# Side-chain swaps in a nanobody against ribosomal protein uL23

The target is large ribosomal subunit protein uL23 from Candidatus Amesbacteria.

Target sequence: MILIRPIISEKSVSEAGKKKYTFQVEVSANKTQVKKAVEKAFDVKVVSVQTIVVPGKTYRTGKKWLISQKSDWKKAIVTVAGDKTIDLFEVGKSEK

Starting nanobody, numbered sequentially along the chain: EVQLVESGGGLVQAGGSLRLSCVASGISIGGGSLAWYRQPPGNERDWVATIIGDSIGYADSVKGRFTVSRDNAKNTLYLQMNSLEPEDTATYYCWDYKRRIWGQGTLVTVSS

The predicted pose of the binder on its target:
């Protein structure tokens, strides 16, 4: 599986207005795999993919048993062509 | 009207299993993007798992133990939870990304 989840934040919602959509993807995924997965899932044309590996959070709690609690993860920013959109990032109707 | 209704929560012993259901009405979940979140007592909601078309992603803490599936005929999203631990105790919520709606939640309590 390539796409893990959409990343929803003030920044990613703002970027969606420019047809740029942000996902967490498998760390092993390359740009071509991300492009194909997004095109298949949302029926859109992807014109570019930017990937960023985000280091995982590490905690040290007194002992050498420190284990990285979070793995590294990969963020992908996908730019979509045309007038189709990925509406998961819309700020739609008001929500409480 | 669009609604998500979770069910299947309850009390279970550590090491046990539960299957949660999220029945959608007013929308079709086929091809949609949905998620499971959980809120441990006194804490914020944490992401558990997401389904986007055929892609399924899991939080590290549940990977290998939890499985998401979708039954389009029943318009139902499932969360199969195996090898449950006390740390899995939470109210579990179904989430629709597009419409930004939550279900009412279903409580899961895992006793040691």
């Amino acid at each position: 599986m390539i796409l893990i989840r959409p990343i929803i934040s003030e920044k990613s919602v703002s970027e969606a207005g420019k047809k740029k959509y942000t996902f967490q993807v498998e760390v092993s995924a390359n740009k071509t795999q991300v492009k194909k997965a997004v095109e298949k899932a949302f029926d859109v044309k992807v014109v570019s993919v930017q990937t960023i590996v985000v280091p995982g959070k590490t905690y040290r709690t007194g002992k050498k048993w420190l284990i990285s609690q979070k793995s590294d993860w990969k963020k992908a920013i996908v730019t979509v062509a045309g007038d189709k959109t990925i509406d998961l990032f819309e700020v739609g109707k008001s929500e409480k | 009207e669009v609604q998500l209704v979770e069910s299947g929560g309850g009390l279970v012993q550590a090491g046990g299993s539960l299957r949660l259901s999220c029945v959608a009405s007013g929308i079709s979940i086929g091809g949609g993007s949905l998620a499971w979140y959980r809120q441990p007592p006194g804490n914020e909601r944490d992401w558990v798992a997401t389904i986007i078309g055929d892609s399924i992603g899991y939080a590290d803490s549940v990977k290998g133990r939890f499985t998401v599936s979708r039954d389009n005929a029943k318009n139902t999203l499932y969360l199969q939870m195996n090898s449950l631990e006390p740390e899995d105790t939470a109210t579990y919520y179904c989430w629709d990304y597009k419409r930004r709606i939550w279900g009412q939640g279903t409580l899961v309590t895992v006793s040691s």

All structures and binding outcomes here are computed predictions, with no affinity measurements behind them.

## 1. D54S and Y58G

Both swaps are in the binder's CDR2, where D54 forms a salt bridge with target K40 and Y58 grazes target I4. Introduced into the starting design, the pair produces no net change in predicted binding, so the start remains the reference.

S54 only brushes target M1, and G58 has no lasting contact. Binder S55 gains a hydrogen bond to the backbone of target L3, which may offset the lost salt bridge.

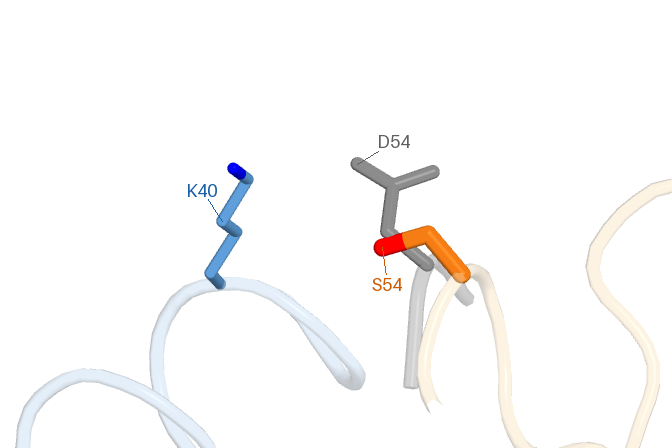
D54S near target K40, with the old side chain gray, the new one orange and target residues blue. In every panel, a dashed line is a polar contact in that particular model; some don't hold up in repeat predictions, and the text doesn't count them.

## 2. D54E and S55Q

These swaps lengthen two CDR2 side chains: D54, which pairs with target K40, and S55, which rests against target M1 and L3. The binder bearing them is predicted to outperform the reference and takes its place.

E54 keeps the salt bridge. Q55 packs against L3 and hydrogen-bonds to the backbone of target I2 and L3. Its longer reach and amide group probably suit this exposed loop backbone, though the two swaps share the credit.

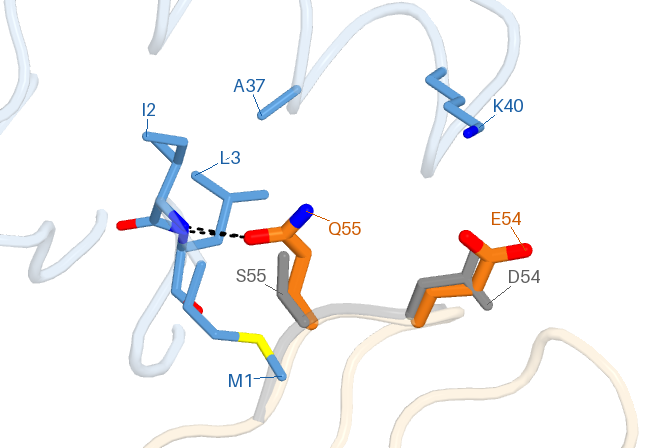
S55Q and D54E beside target M1, I2, L3, A37 and K40.

## 3. G57L and Y97I

G57 in CDR2 lightly touches target I4, and Y97 in CDR3 packs against target P6. From what the model says, this pair likely diminishes binding sharply, and the reference stays.

The variant has no reliable pose from which to read contacts. Leucine may crowd a spot that had no side chain, or isoleucine may be a poor substitute for a flat ring against proline.

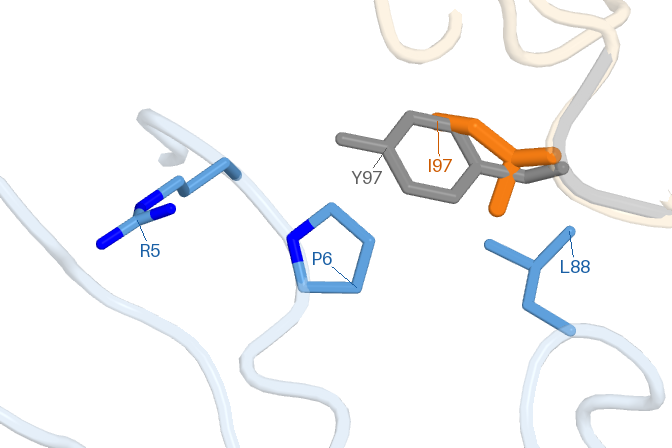
Y97I overlaid on the reference pose, with target R5, P6 and L88.

## 4. G30E and R100K

G30 in CDR1 has no steady contact, while R100 in CDR3 hydrogen-bonds to the backbone of target L88, E90 and V91. The predicted outcome is a gain of affinity, and both swaps are carried forward.

E30 also stays clear of the target. K100 bonds to the L88 backbone, preserving a charged donor for that loop. With fewer hydrogen bonds than before, the contacts do not explain the gain, and neither swap can claim it alone.

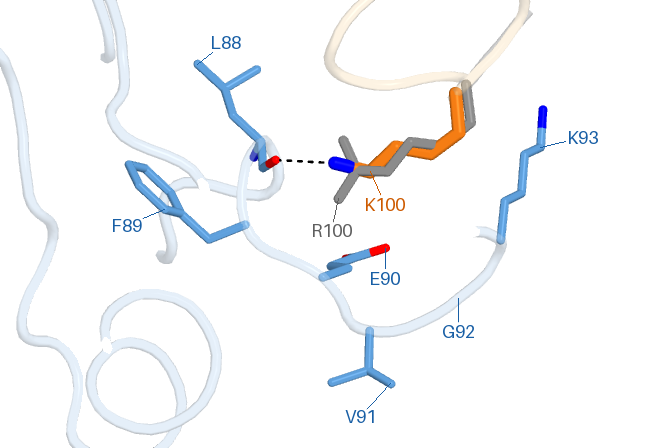
R100K alongside the target stretch from L88 to K93.

## 5. Q55F and Y97H

Q55 packs against target M1 and L3 and bonds to the I2 and L3 backbone; Y97 lies against target P6, I8 and L88. Introduced into the reference, these swaps produce a large predicted loss in binding and are dropped.

The model cannot place this variant with confidence. Phenylalanine lacks glutamine's hydrogen-bonding amide, and histidine offers a smaller, more polar ring to a nonpolar patch. Either could be responsible.

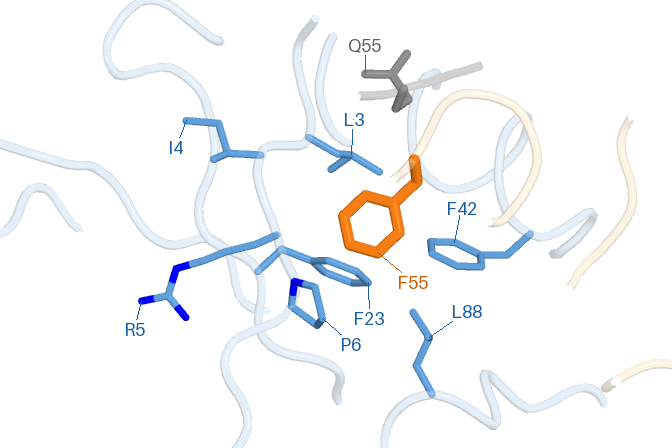
Q55F with nearby target residues, including L3, I4, R5 and P6.

## 6. T50I

T50 in CDR2 packs against R5, on a target strand. The binder bearing T50I is predicted to fall far short of the reference, so threonine stays.

No dependable pose emerges, and here a single swap is responsible. Isoleucine keeps threonine's branching but replaces the hydroxyl with a larger nonpolar group. The space beside the charged R5 may be too tight or too polar for it.

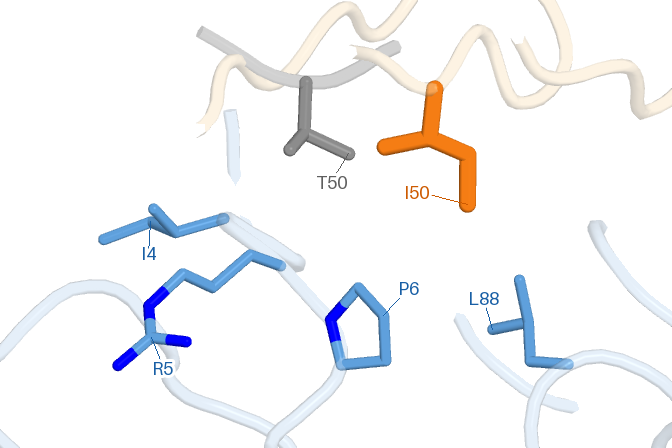
T50I among target I4, R5, P6 and L88.

## 7. S33T

S33 in CDR1 packs against target L88. According to the model, S33T likely enhances binding, and this variant becomes the reference.

T33 retains L88 and also reaches target P6. The added methyl group probably fills a small gap between these two nonpolar residues, improving packing while keeping the hydroxyl.

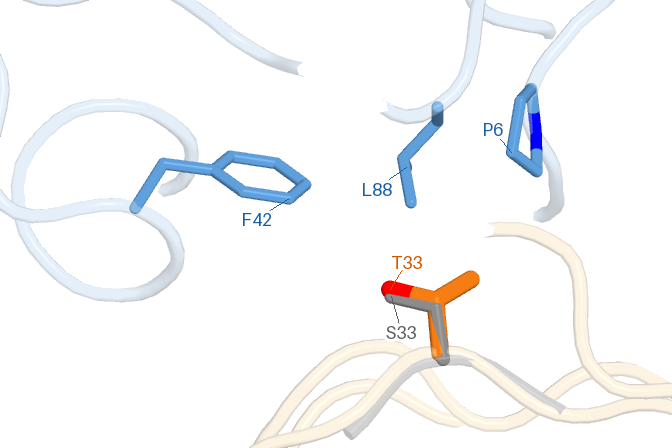
S33T near target P6, F42 and L88.

## 8. T33F and T50I

Binder T33 sits against target P6 and L88, and binder T50 against target R5. The predicted outcome for this pair is a steep loss of affinity, leaving the reference unchanged.

The variant finds no convincing pose. T50I had the same effect alone, so this says little about F33, except that it does not rescue the design.

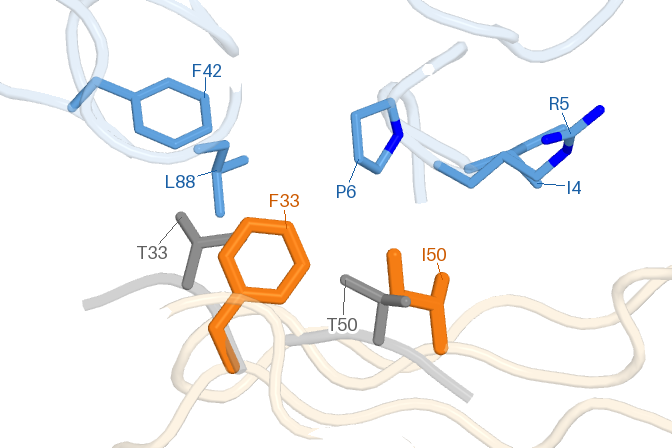
T50I and T33F with target I4, R5, P6, F42 and L88.

## 9. K100N

In the current reference, K100 hydrogen-bonds to the backbone of target L88 and E90 and packs against G92. Introduced on its own, K100N produces a loss in predicted binding and is not kept.

N100 packs against target V91 but makes neither backbone bond. Asparagine can donate hydrogen bonds, yet it is shorter and uncharged. This loop seems to prefer a long, positive side chain that can reach its carbonyl oxygens.

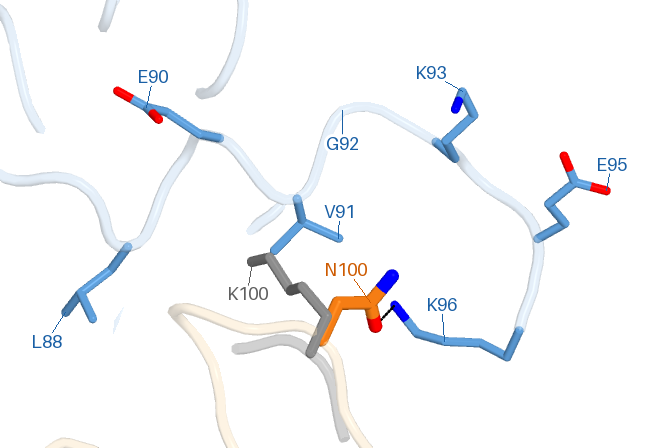
K100N beside target L88, E90, V91, G92 and K93.

## 10. E30I and T33Y

Both positions are in CDR1: E30 has no stable contact, and T33 touches target P6 and L88. The binder bearing these swaps is predicted to underperform the reference by a wide margin, and both are discarded.

I30 still makes no steady contact. Y33 keeps L88 but gives up P6, instead packing against target F42 and bonding to the backbone of A41. Elsewhere, binder I52 loses target L3, and binder K100 loses its bond to E90. The large ring may be nudging the binder out of position, although E30I could also contribute.

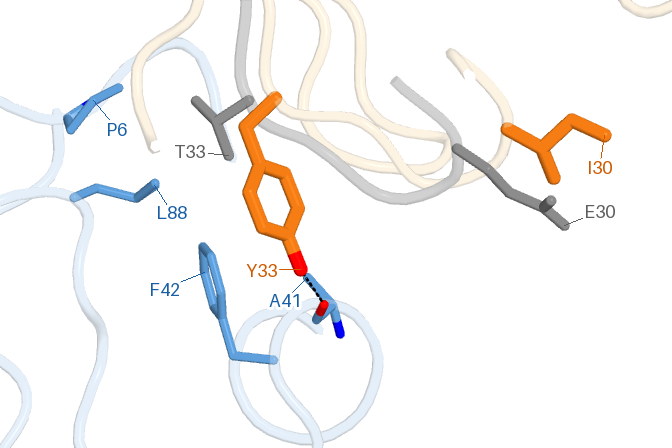
T33Y and E30I, with target P6, A41, F42 and L88.

## 11. T33F and Y97W

Binder T33 and Y97 both contact target P6 and L88, and Y97 also reaches I8. From what the model says, enlarging both likely weakens binding severely, so the reference holds.

The placement is too uncertain to give contacts. Two bulkier residues aimed at the same patch may overfill it, but their separate effects are unknown.

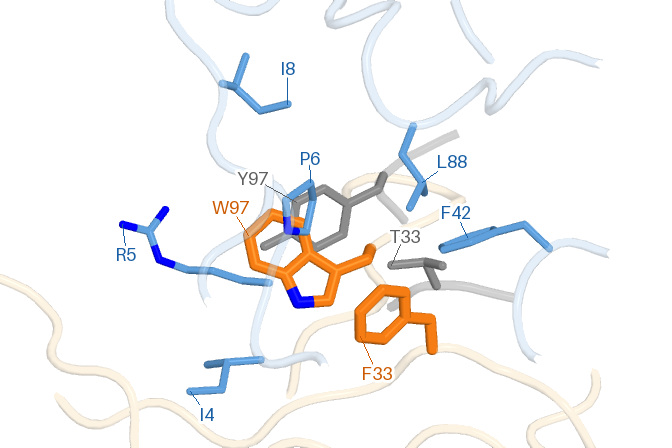
T33F and Y97W around target P6, I8, F42 and L88.

## 12. I52L and K100V

I52 in CDR2 packs against target L3, R5, F23 and F42, while K100 engages the target loop at L88, E90 and G92. The predicted outcome is a large loss of affinity, and neither swap is retained.

L52 keeps L3, F23 and F42, trading R5 for P6. V100 merely grazes E90, and its side chain cannot hydrogen-bond. Given the K100N result, losing lysine is a plausible cause, though leucine's different shape may add to the cost.

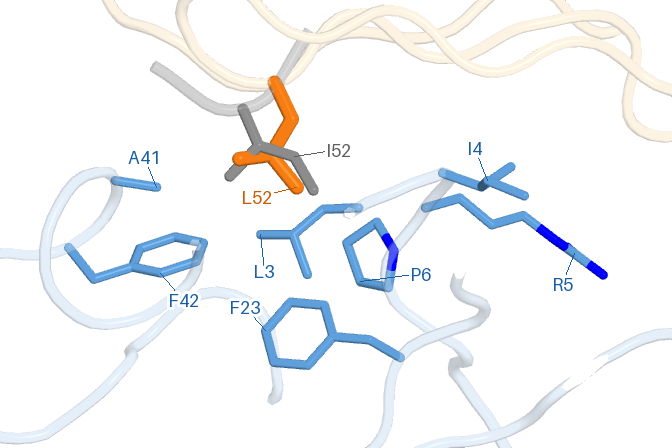
I52L among target L3, R5, P6, F23 and F42.

## 13. T50A and K100F

T50 rests against target R5, and K100 bonds to the backbone of target L88 and E90 while touching G92. Introduced into the reference, the pair produces a major loss in modelled binding and is set aside.

No trustworthy pose is found. Phenylalanine cannot supply lysine's hydrogen bonds, and alanine removes both packing surface and a hydroxyl beside R5. Whether alanine alone would be tolerated remains open.

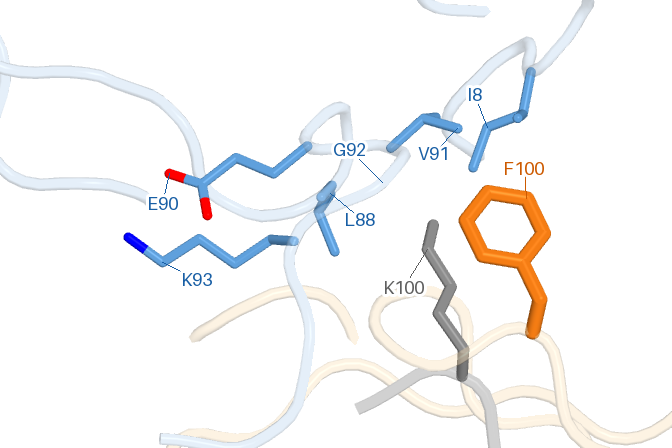
K100F near target I8, L88, E90, V91, G92 and K93.

## 14. T33S and R99K

T33 packs against target P6 and L88, and R99 in CDR3 just brushes target K93. The binder bearing these swaps is predicted to underperform the reference, which stays in place.

K99 brushes K93 much as arginine did, while S33 keeps L88 and loses P6. This mirrors variant 7 and points to the missing methyl group, although R99K is not tested separately.

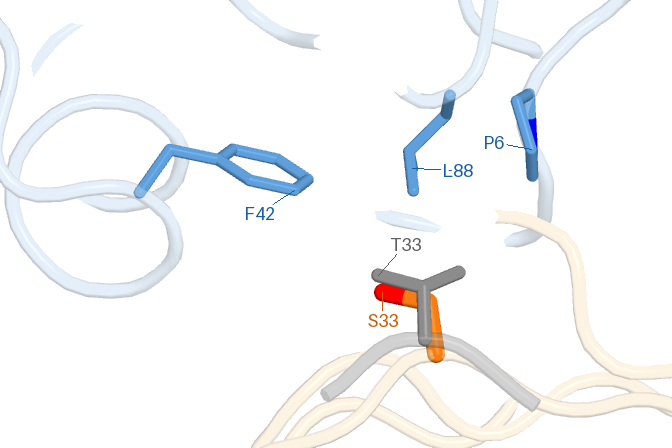
T33S beside target P6, F42 and L88.

## 15. Y97G

The ring of binder Y97 covers target P6, I8 and L88. According to the model, Y97G likely diminishes binding greatly, so tyrosine is kept.

G97 makes only faint contact with L88. Binder K98 also loses its packing and salt bridge with target D87, while K100 picks up the D87 backbone and packs against L88, evidently without compensating. Tyrosine appears both to cover the nonpolar patch and to help position the neighboring CDR3 residues; glycine's flexibility may worsen its loss.

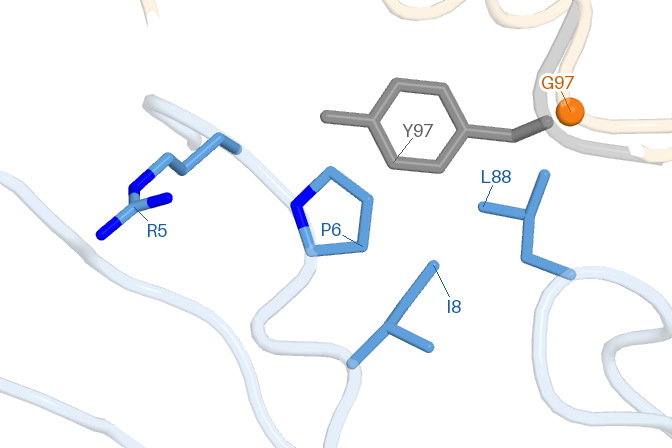
Y97G with target R5, P6, I8 and L88.

## 16. T33I and Y97F

T33 touches target P6 and L88, and Y97 touches both of these as well as I8. The predicted outcome for the pair is a large drop in affinity, and the reference is unchanged.

I33 keeps L88 but shifts from P6 to target F42. F97 keeps P6 and L88 but loses I8. Each swap removes a hydroxyl, so extra hydrophobicity seems no substitute for fit, though the loss cannot be assigned to either one.

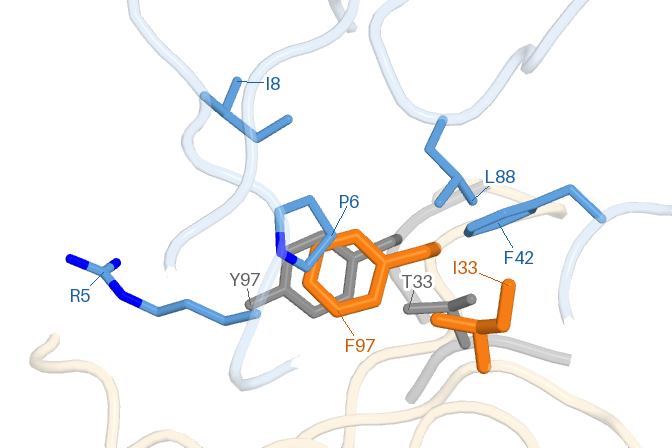
Y97F and T33I among target R5, P6, I8, F42 and L88.

## The best design

The best design is variant 7, which carries G30E, S33T, D54E, S55Q and R100K. It is predicted to bind far better than the start, with a confidently modelled interface.

Final sequence: EVQLVESGGGLVQAGGSLRLSCVASGISIEGGTLAWYRQPPGNERDWVATIIGEQIGYADSVKGRFTVSRDNAKNTLYLQMNSLEPEDTATYYCWDYKRKIWGQGTLVTVSS

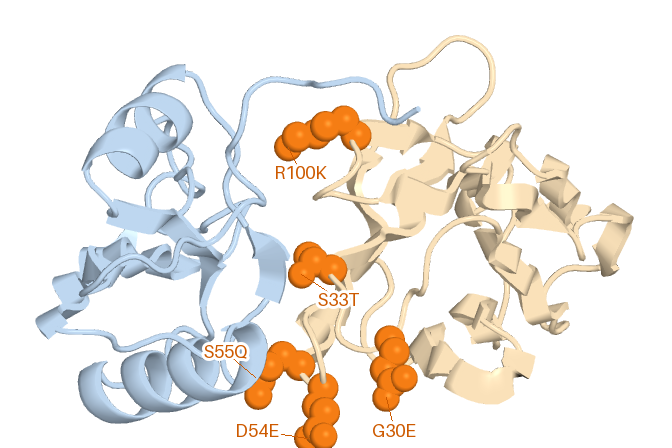
The whole final complex, with the target pale blue, the binder pale orange and side chains that differ from the start as orange spheres.

## What this target wants from a binder

The predictions favor close-fitting coverage of the target's P6, I8 and L88 patch, by tyrosine at binder position 97 and a small, branched threonine at 33. Next to it, threonine at 50 and framework W47 meet target R5, with W47 also touching I4. Isoleucine at 52 fits against L3, R5, F23 and F42.

Around this core, the predictions favor long polar side chains. Glutamine at binder 55 bonds to the target's I2 and L3 backbone, and lysine at 100 to the L88 and E90 backbone. Binder K98 pairs with target D87, and E54 with K40, although one variant lacking the K40 bridge fares about as well as its reference.

The clearest changes to avoid are isoleucine at 50, glycine at 97 and asparagine at 100, each of which lowers predicted binding on its own. Larger residues at 33, other replacements at 97 and nonpolar residues at 55 or 100 also fare badly, but are seen only alongside other swaps.